Shaping a minibinder against a bacterial Ig-like domain

The starting design is a helical minibinder of 78 residues, modelled against a bacterial Ig-like domain-containing protein from an Elusimicrobiota bacterium. Nothing here was measured: the structures and all effects on binding are computational predictions.

Target sequence: MPKILEREQFNATQLSVDYPQQGERVISPQYTLRLSAPEGAKNVEVSIDQGDWRCCRQADGHWWYDWSGYDNGEHEIVARIETQEGGKISSEPHEFFVQL

Starting binder: QNKEELKKEFEKQMEILKEIDPEKYEKVKKAYEIFLKYGDYKKAEKILEEVFEEFRNGPYGKYLPKIWKMIEILKKLQ

Co-folded model of the target and the binder:
């Protein structure tokens, strides 16, 4: 079977929240997120707890966001990338816990 | 990138860590020396991953990519 050249998978390009890990307890009032995005991503953004989209910075092969000002409890992150064509692809929600 | 260049880059980042957090520097230095002497990648990797975790829970986010780069260099030297 020639897979249909995996055209549907073009939109499933790996975009992930690497840190915090799923279920990790964030224990500091400041935490640096790390995200992975496919080569060629134009911009990586995060929305935390369904909030505004915030730009991540690219450094050393990954994307990073310095997060602060949060409360104890469960939180979720959704990541989003802008493709070279200008479209947007979002990750599944990534859940973790803050225990200050 | 040859192994001597990788070692020099690792050691450069390690000396920067010394300025930021001398206690974590000593921990990383010991792990690196054990790796160089015995080839124990898993032990050295574990120590660096612990340092990375400690740093991502704190105000050192601008240095965090370099700590991760140290982990990646160690993997390449394996």
């Amino acid at each position: 079977m020639p897979k249909i050249l995996e055209r549907e998978q073009f939109n499933a390009t790996q975009l992930s929240v690497d840190y915090p890990q799923q279920g990790e307890r964030v224990i500091s009032p400041q935490y640096t997120l790390r995200l992975s995005a496919p080569e060629g991503a134009k911009n990586v953004e995060v929305s935390i707890d369904q909030g505004d989209w915030r730009c991540c910075r690219q450094a050393d092969g990954h994307w990073w966001y310095d997060w602060s000002g949060y409360d104890n409890g469960e939180h979720e992150i959704v990541a989003r990338i802008e493709t070279q064509e200008g479209g947007k692809i979002s990750s599944e929600p990534h859940e973790f816990f803050v225990q200050l | 990138q040859n192994k001597e260049e990788l070692k020099k880059e690792f050691e450069k980042q390690m000396e920067i860590l010394k300025e930021i957090d001398p206690e974590k520097y000593e921990k990383v230095k010991k792990a690196y020396e054990i790796f160089l002497k015995y080839g124990d990648y898993k032990k050295a990797e574990k120590i660096l991953e612990e340092v990375f975790e400690e740093f991502r829970n704190g105000p050192y986010g601008k240095y965090l990519p370099k700590i991760w780069k140290m982990i990646e260099i160690l993997k390449k030297l394996q």

The binder lays its third helix, its fourth helix and the loop between them across the target's strands and neighbouring loops. From helix 3, Phe52 rests on target Tyr19 and Trp64, while Arg56 forms a salt bridge with target Glu24. The binder's loop hydrogen-bonds to the target through Asn57, Gly58 and Gly61. From helix 4, Leu64 and Pro65 lie against target Trp64, Lys66 pairs with target Asp60, and Trp68 reaches target Arg34 and His62.

Each candidate carries one or more replacements in the binder and is compared with the template, the best design so far.

What happens when Gly58Tyr and Lys62Tyr in the loop join Leu64Asn in helix 4? Result: the candidate ranks far worse, with no reliable placement on the target. In the template, Gly58 bonds backbone to backbone with target Gln30, Lys62 grazes target Arg57, and Leu64 covers target Thr32 and Trp64. Crowding the loop and giving up a hydrophobic contact are both plausible costs, but they cannot be separated here.

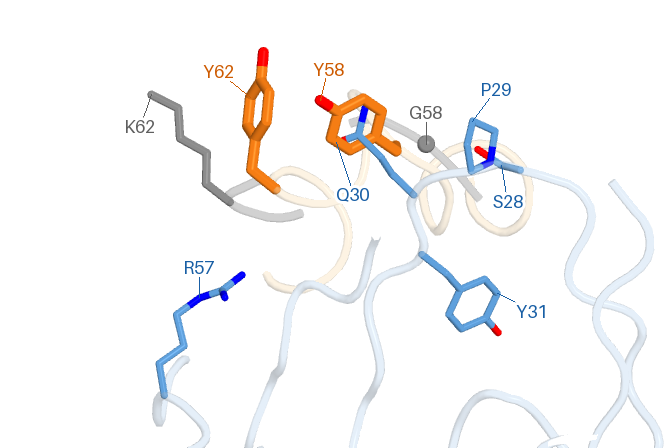
Gly58Tyr and Lys62Tyr laid onto the template's pose near target Gln30, Tyr31 and Arg57, with old side chains in gray, new ones in orange and target residues in blue. Throughout, dashed lines are the polar contacts of just the one model drawn; only those that persist from model to model count as bonds in the text.

What does Gln13Asn do in helix 1? Result: it is predicted to be harmless, ranking about level with the template, which stays. Neither amide keeps a steady hold on the target. Binder Asn57 loses its touch on target Ser28, at no evident cost.

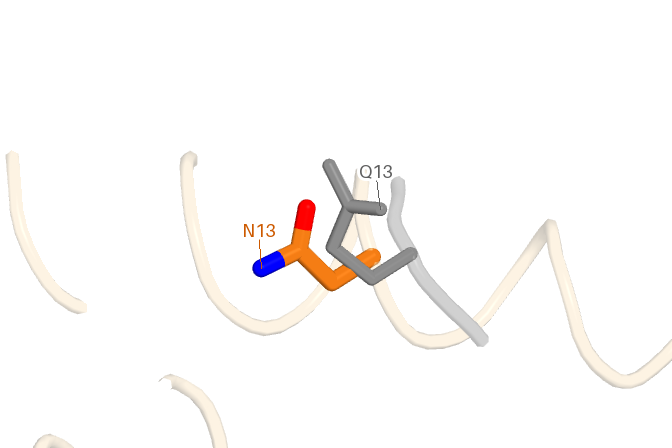
Gln13Asn, with no target residue near enough to draw.

How does Phe55Met in helix 3 fare? Result: the candidate ranks better and becomes the template. Neither side chain has a lasting contact with the target, so the contacts do not explain the gain. A flexible methionine might settle differently within the binder.

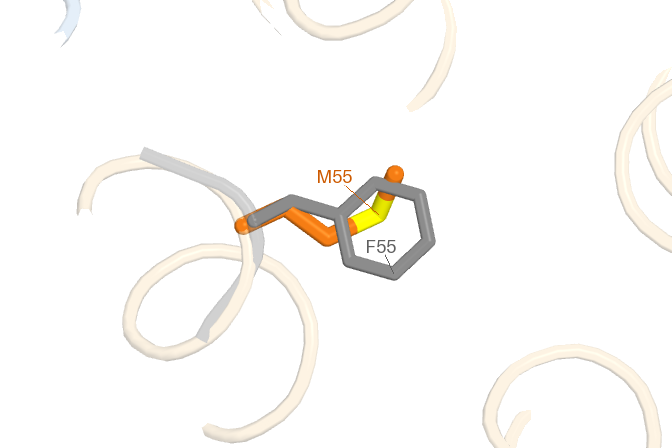
Phe55Met, with no target residue within drawing range.

What about Tyr63Phe in helix 4? Result: the modelled interface improves, and this replacement is carried forward too. It removes only a hydroxyl group, and neither ring steadily meets the target. Any benefit is presumably indirect, perhaps through the way the binder's helices fit together.

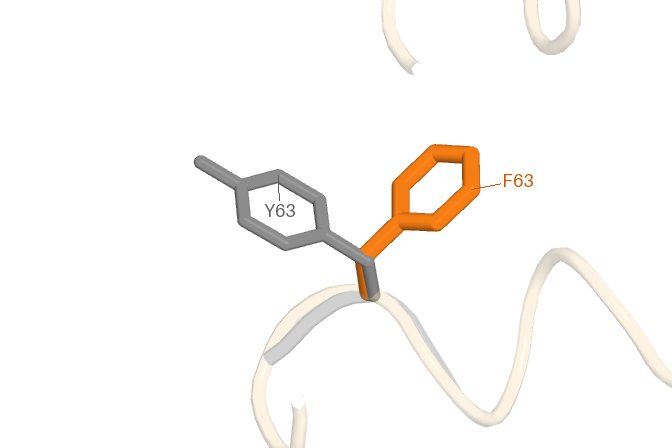
Tyr63Phe, with no target residue close by to show.

Suppose Arg56Lys in helix 3 comes with Pro65Glu and Lys69Phe in helix 4? Result: the set is predicted to be very harmful, and no convincing complex forms. Besides pairing with target Glu24, Arg56 lies against target Tyr19 and Tyr31, hydrogen-bonds to Tyr31, and bonds backbone to backbone with Thr32. Lysine keeps the charge but lacks the flat guanidinium group that suits aromatic neighbours. Pro65 and Lys69 both touch target Asp60, so that region changes as well, and the blame cannot be assigned.

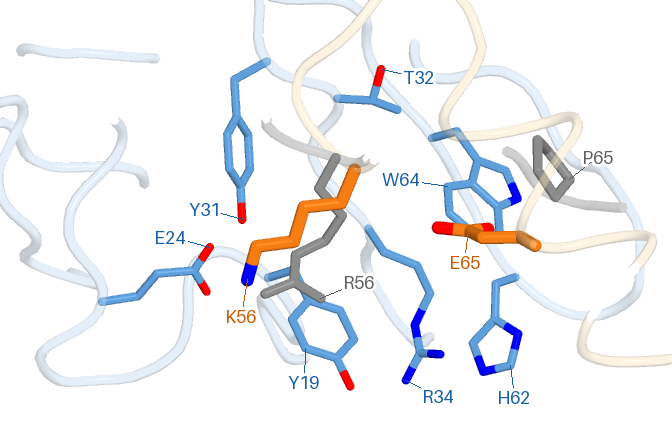
Arg56Lys and Pro65Glu laid onto the template's pose, with target Tyr19, Glu24, Tyr31 and Trp64 among the residues shown.

What follows from Asn57Gln in the loop? Result: the ranking is essentially unchanged, and the template keeps asparagine. Asn57 hydrogen-bonds to the backbone of target Ile27 and touches Ile27, Ser28 and Tyr31. The longer glutamine bonds to the backbone of target Arg25, Ile27 and Ser28 and leans on Val26 and Tyr31. Extra hydrogen bonds do not automatically make a better design.

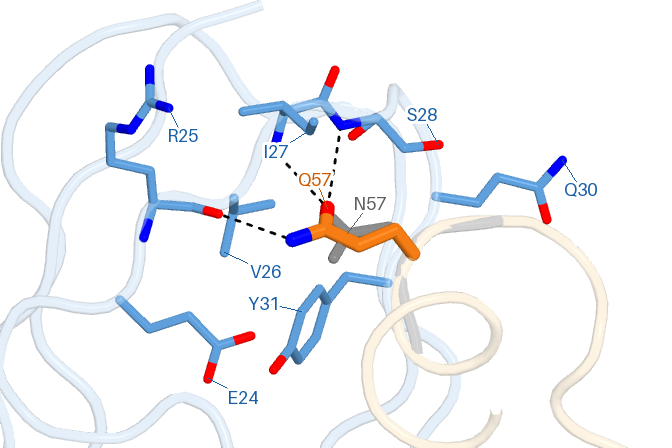
Asn57Gln beside target Arg25, Val26, Ile27, Ser28 and Tyr31.

How do Phe52Met and Arg56Lys in helix 3 fare with Pro59Phe in the loop? Result: the candidate ranks much worse and cannot be positioned with confidence. It gives up the ring lying on target Tyr19 and Trp64, the arginine beside target Glu24 and Tyr31, and a proline that only brushes target Gln30. Arg56Lys again appears in a steep decline, but again in company.

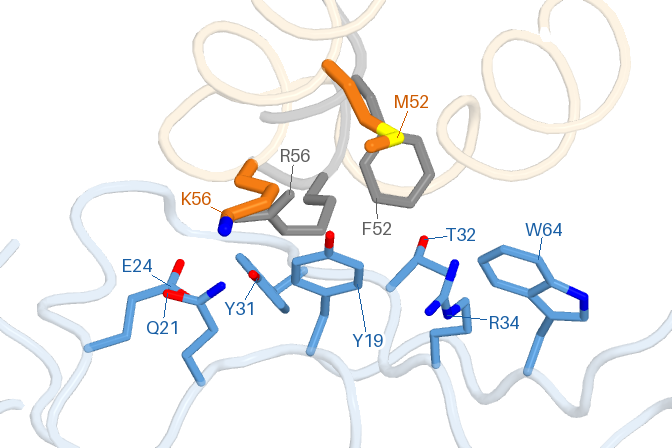
Arg56Lys and Phe52Met near target Tyr19, Glu24, Tyr31 and Trp64.

What does Gly61Tyr do in the loop? Result: the modelled interface deteriorates sharply, leaving no dependable pose. Gly61 hydrogen-bonds through its backbone to target Arg57. Tyrosine has the same backbone atoms, so the likely trouble is that its ring finds no room, or that the loop needs a bend that comes easily only to glycine.

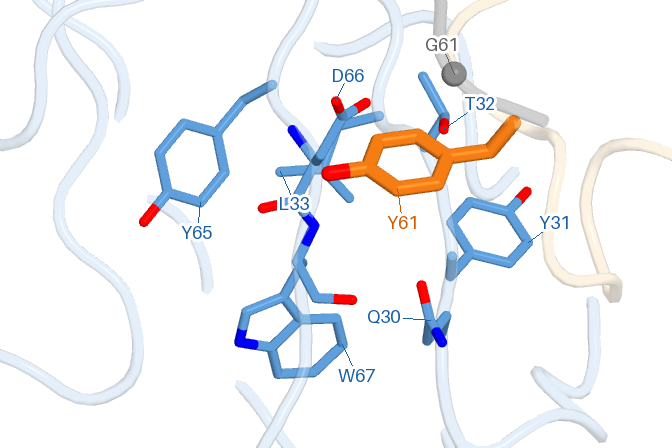
Gly61Tyr laid onto the template's pose near target Gln30, Tyr31, Thr32 and Asp66.

And Lys66Val in helix 4? Result: it is predicted to be strongly harmful. Lys66 lies against target Asp60 and forms a salt bridge with it, whereas the short, uncharged valine makes no steady contact. The binder's loop gains hydrogen bonds to target Arg25 and Thr32, but Phe52 leaves target Trp64 and Arg56 loses its backbone bond to Thr32. The salt bridge may help hold the whole binder in register.

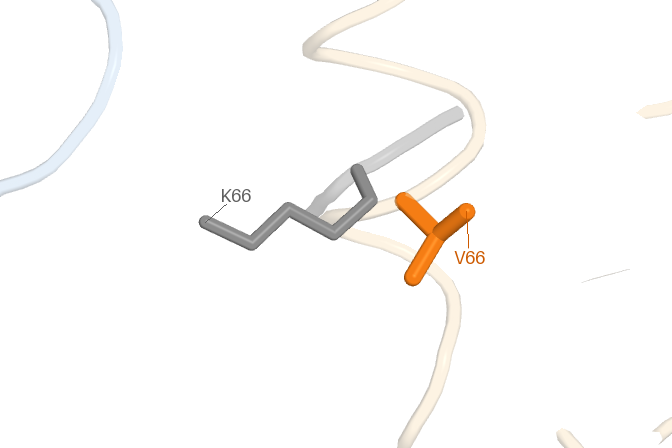
Lys66Val with the old binder laid onto the new pose and no target residue near enough to draw.

Where does Asn57Trp in the loop lead? Result: the candidate ranks far worse, and its place on the target becomes uncertain. Asparagine and glutamine both offer a slim amide to the backbone around target Ile27. Tryptophan is probably too bulky, and too limited in its hydrogen bonding, to do the same.

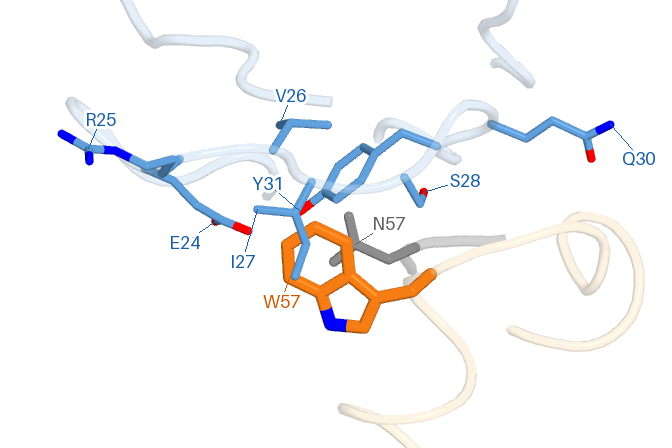
Asn57Trp beside the target stretch from Glu24 to Ser28, with Gln30 and Tyr31.

What if Lys62Gln in the loop accompanies Leu64Asn and Pro65Glu in helix 4? Result: the candidate ranks worse, although it still docks. Gln62 gains a hydrogen bond to target Gln30, but Asn64 only skims target Thr32 and Trp64, which leucine covered. Glu65 still touches target Trp64 and pairs with target Arg57, yet brings its negative charge near target Asp60 and Asp66. Binder Arg56 also loses its backbone bond to Thr32. The new polar contacts apparently do not repay these losses.

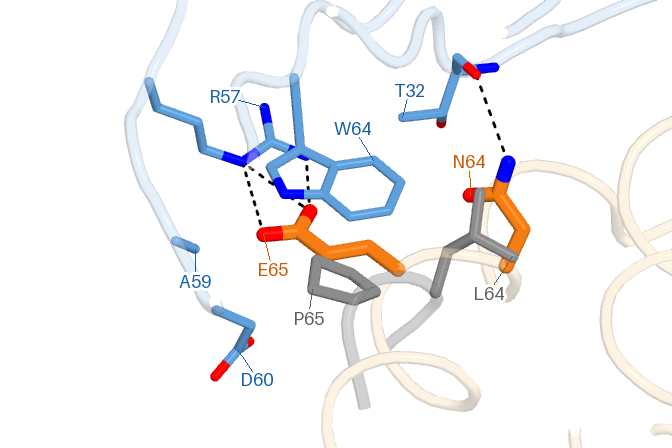
Pro65Glu and Leu64Asn among target Thr32, Arg57, Ala59, Asp60 and Trp64.

How does Ala31Gly in helix 2 combine with Asn57Gln and Lys62Asp in the loop? Result: together they are predicted to be helpful, and all three enter the template. Binder position 31 has no steady target contact before or after. Gln57 again bonds to the backbone of target Arg25, Ile27 and Ser28. Asp62 trades lysine's faint touch on target Arg57 for a position near target Asp66, a like charge. Since Asn57Gln alone was neutral, the contacts offer no clear explanation, and no single replacement earns the credit.

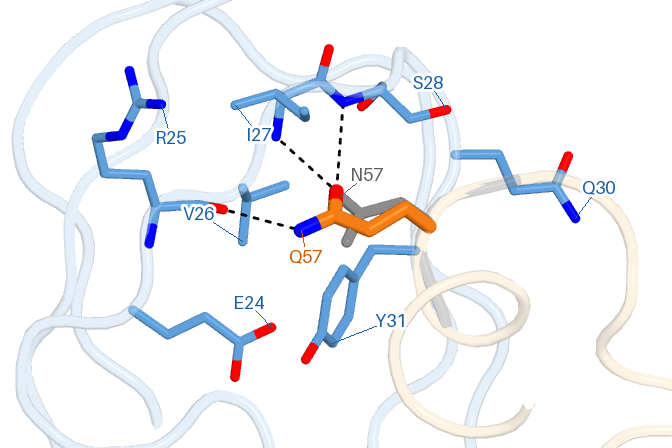
Asn57Gln next to target Arg25, Ile27, Ser28 and Tyr31.

What comes of Leu64Lys, Pro65Ile and Lys66Ala, side by side in helix 4? Result: the modelled interface deteriorates greatly. Ile65 keeps proline's contacts with target Ala59, Asp60 and Trp64. However, Lys64 bonds to the backbone of target Thr32 while abandoning Trp64, and Ala66 no longer reaches Asp60. Binder Phe52 also leaves target Trp64, and new polar contacts from Gln57 and Asp62 do not make up the deficit. The pattern echoes Lys66Val, though the other replacements may contribute.

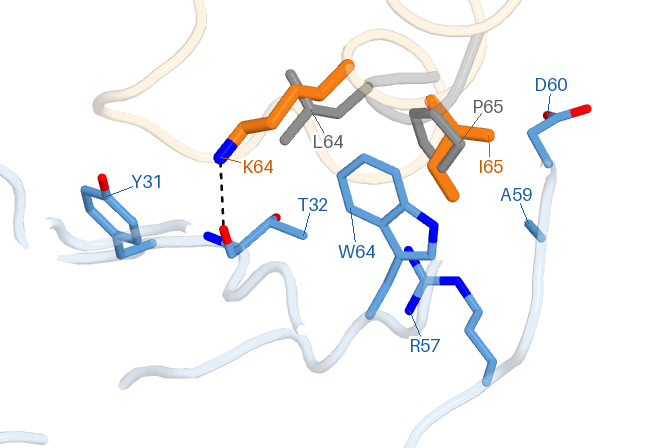
Pro65Ile and Leu64Lys near target Thr32, Ala59, Asp60 and Trp64.

What does Pro65Glu do by itself? Result: it is predicted to be severely harmful, with no trustworthy pose. Proline fits a compact, nonpolar ring against target Ala59, Asp60 and Trp64. Glutamate puts a negative charge beside that aspartate, so repulsion is a reasonable inference. An earlier candidate with Glu65 did dock, but it had different neighbours and also ranked worse.

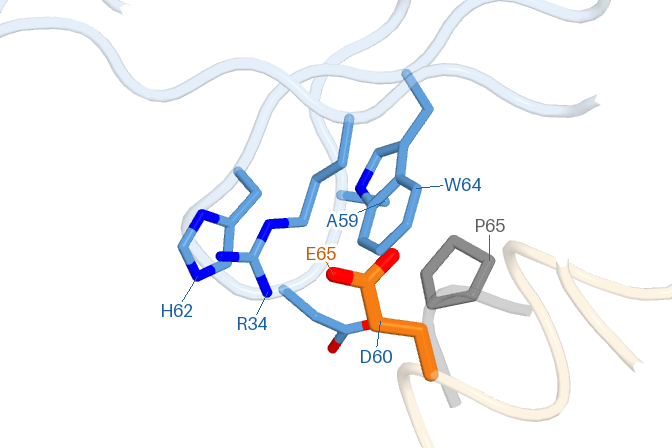
Pro65Glu laid onto the template's pose beside target Ala59, Asp60, His62 and Trp64.

How does Trp68Thr in helix 4 compare? Result: it ranks much worse. Tryptophan lies against target Arg34 and hydrogen-bonds to target His62, while threonine makes only glancing contact with those residues and target Trp64. A broad aromatic face suits an arginine neighbour, and the small side chain seems unable to span the gap.

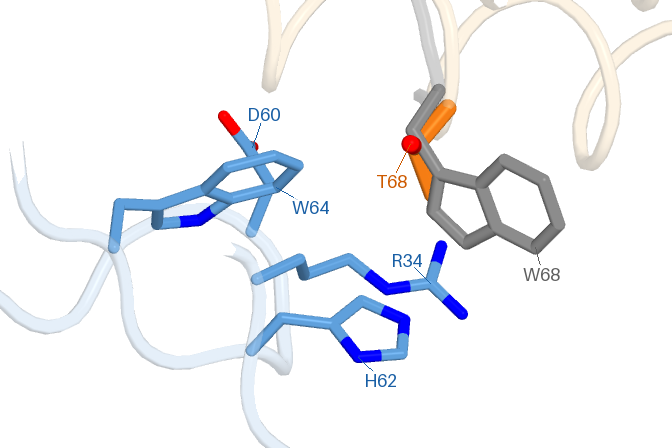
Trp68Thr facing target Arg34, Asp60, His62 and Trp64.

What is the effect of Pro59Leu in the loop? Result: the replacement is predicted to be very harmful, and the binder finds no assured position. Pro59 merely brushes target Gln30, too little to explain the change. Proline restricts the backbone, so it may set the shape of the loop between Gly58 and Gly61.

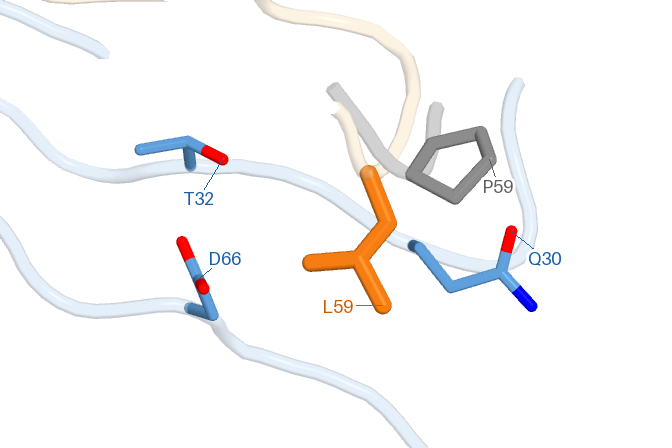
Pro59Leu near target Gln30, Thr32 and Asp66.

What about Phe52Trp in helix 3? Result: the modelled interface deteriorates markedly. Tryptophan touches target Tyr19 and Trp64, just as phenylalanine does, and binder Gln57 gains a hydrogen bond to target Glu24. But Arg56 no longer rests on target Tyr31 or bonds to the Thr32 backbone, and Lys69 eases away from target Asp60. The larger ring may nudge the binder out of its seat.

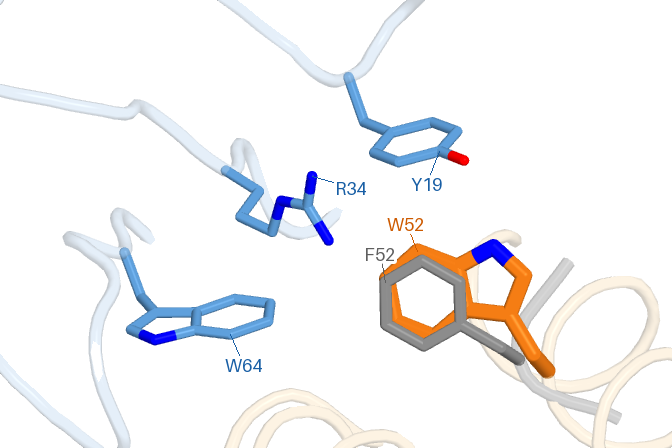
Phe52Trp against target Tyr19, Arg34 and Trp64.

How does Lys69Leu in helix 4 turn out? Result: the candidate ranks far worse. In this template Lys69 joins Lys66 in forming a salt bridge with target Asp60. Leucine hardly reaches that residue and has no charge to offer, which suggests that the aspartate is best served by both lysines.

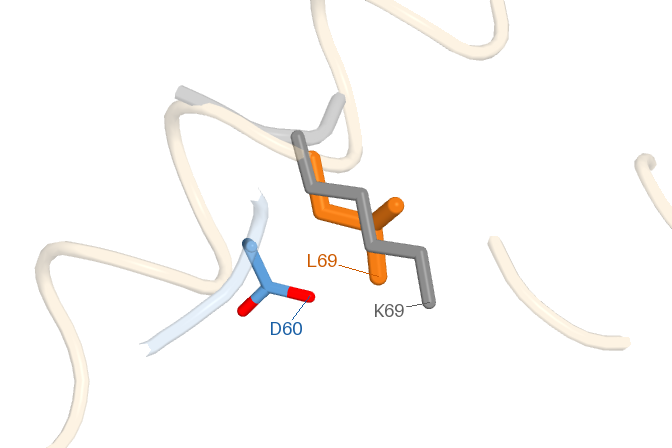
Lys69Leu beside target Asp60.

What does Pro59Val do in the loop? Result: it is predicted to be strongly harmful, yielding no credible docked structure. Again only a light touch on target Gln30 is directly at stake. Valine is close to proline in size, so bulk is an unlikely cause. With leucine faring similarly, the backbone constraint is the better inference.

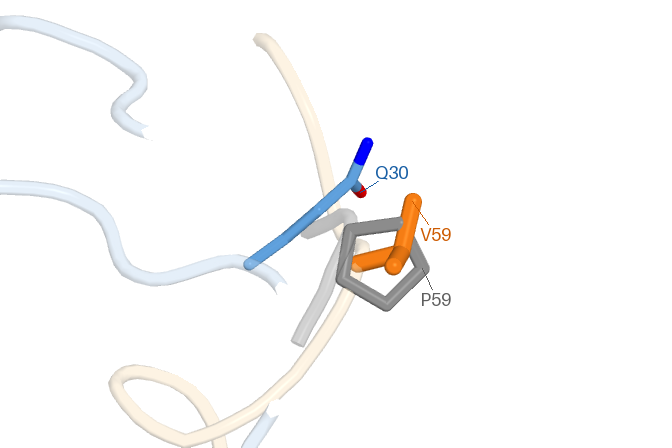
Pro59Val beside target Gln30.

The best design overall carries Ala31Gly, Phe55Met, Asn57Gln, Lys62Asp and Tyr63Phe. It ranks far better than the start, and its interface is predicted with confidence.

Final binder: QNKEELKKEFEKQMEILKEIDPEKYEKVKKGYEIFLKYGDYKKAEKILEEVFEEMRQGPYGDFLPKIWKMIEILKKLQ

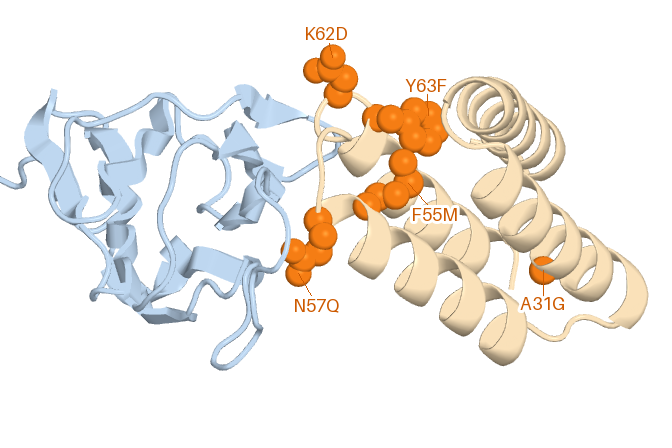
The whole final complex, with the target in pale blue, the binder in pale orange and the side chains that differ from the start as orange spheres.

What, then, does this target want from a binder? On helix 3, the predictions favor phenylalanine at position 52, against target Tyr19 and Trp64, over the larger tryptophan. They also favor keeping Arg56 beside target Glu24 and Tyr31, although it was only ever replaced in combination. In the loop they favor an amide at 57 for the backbone around target Ile27, proline at 59 and glycine at 61, with Gly58, never changed alone, bonding to target Gln30.

On helix 4, they favor compact nonpolar side chains at 64 and 65 against target Trp64, with the evidence for Leu64 coming only from combined replacements. They also favor tryptophan at 68 for target Arg34 and His62, and lysines at 66 and 69 for target Asp60. The predicted gains that can be traced to single replacements, Met55 and Phe63, lie just behind this contact surface. The changes to avoid, according to the predictions, are bulky rings at 57 or 61, loss of the loop's proline, a small side chain at 68, and anything that adds negative charge or removes positive charge next to target Asp60.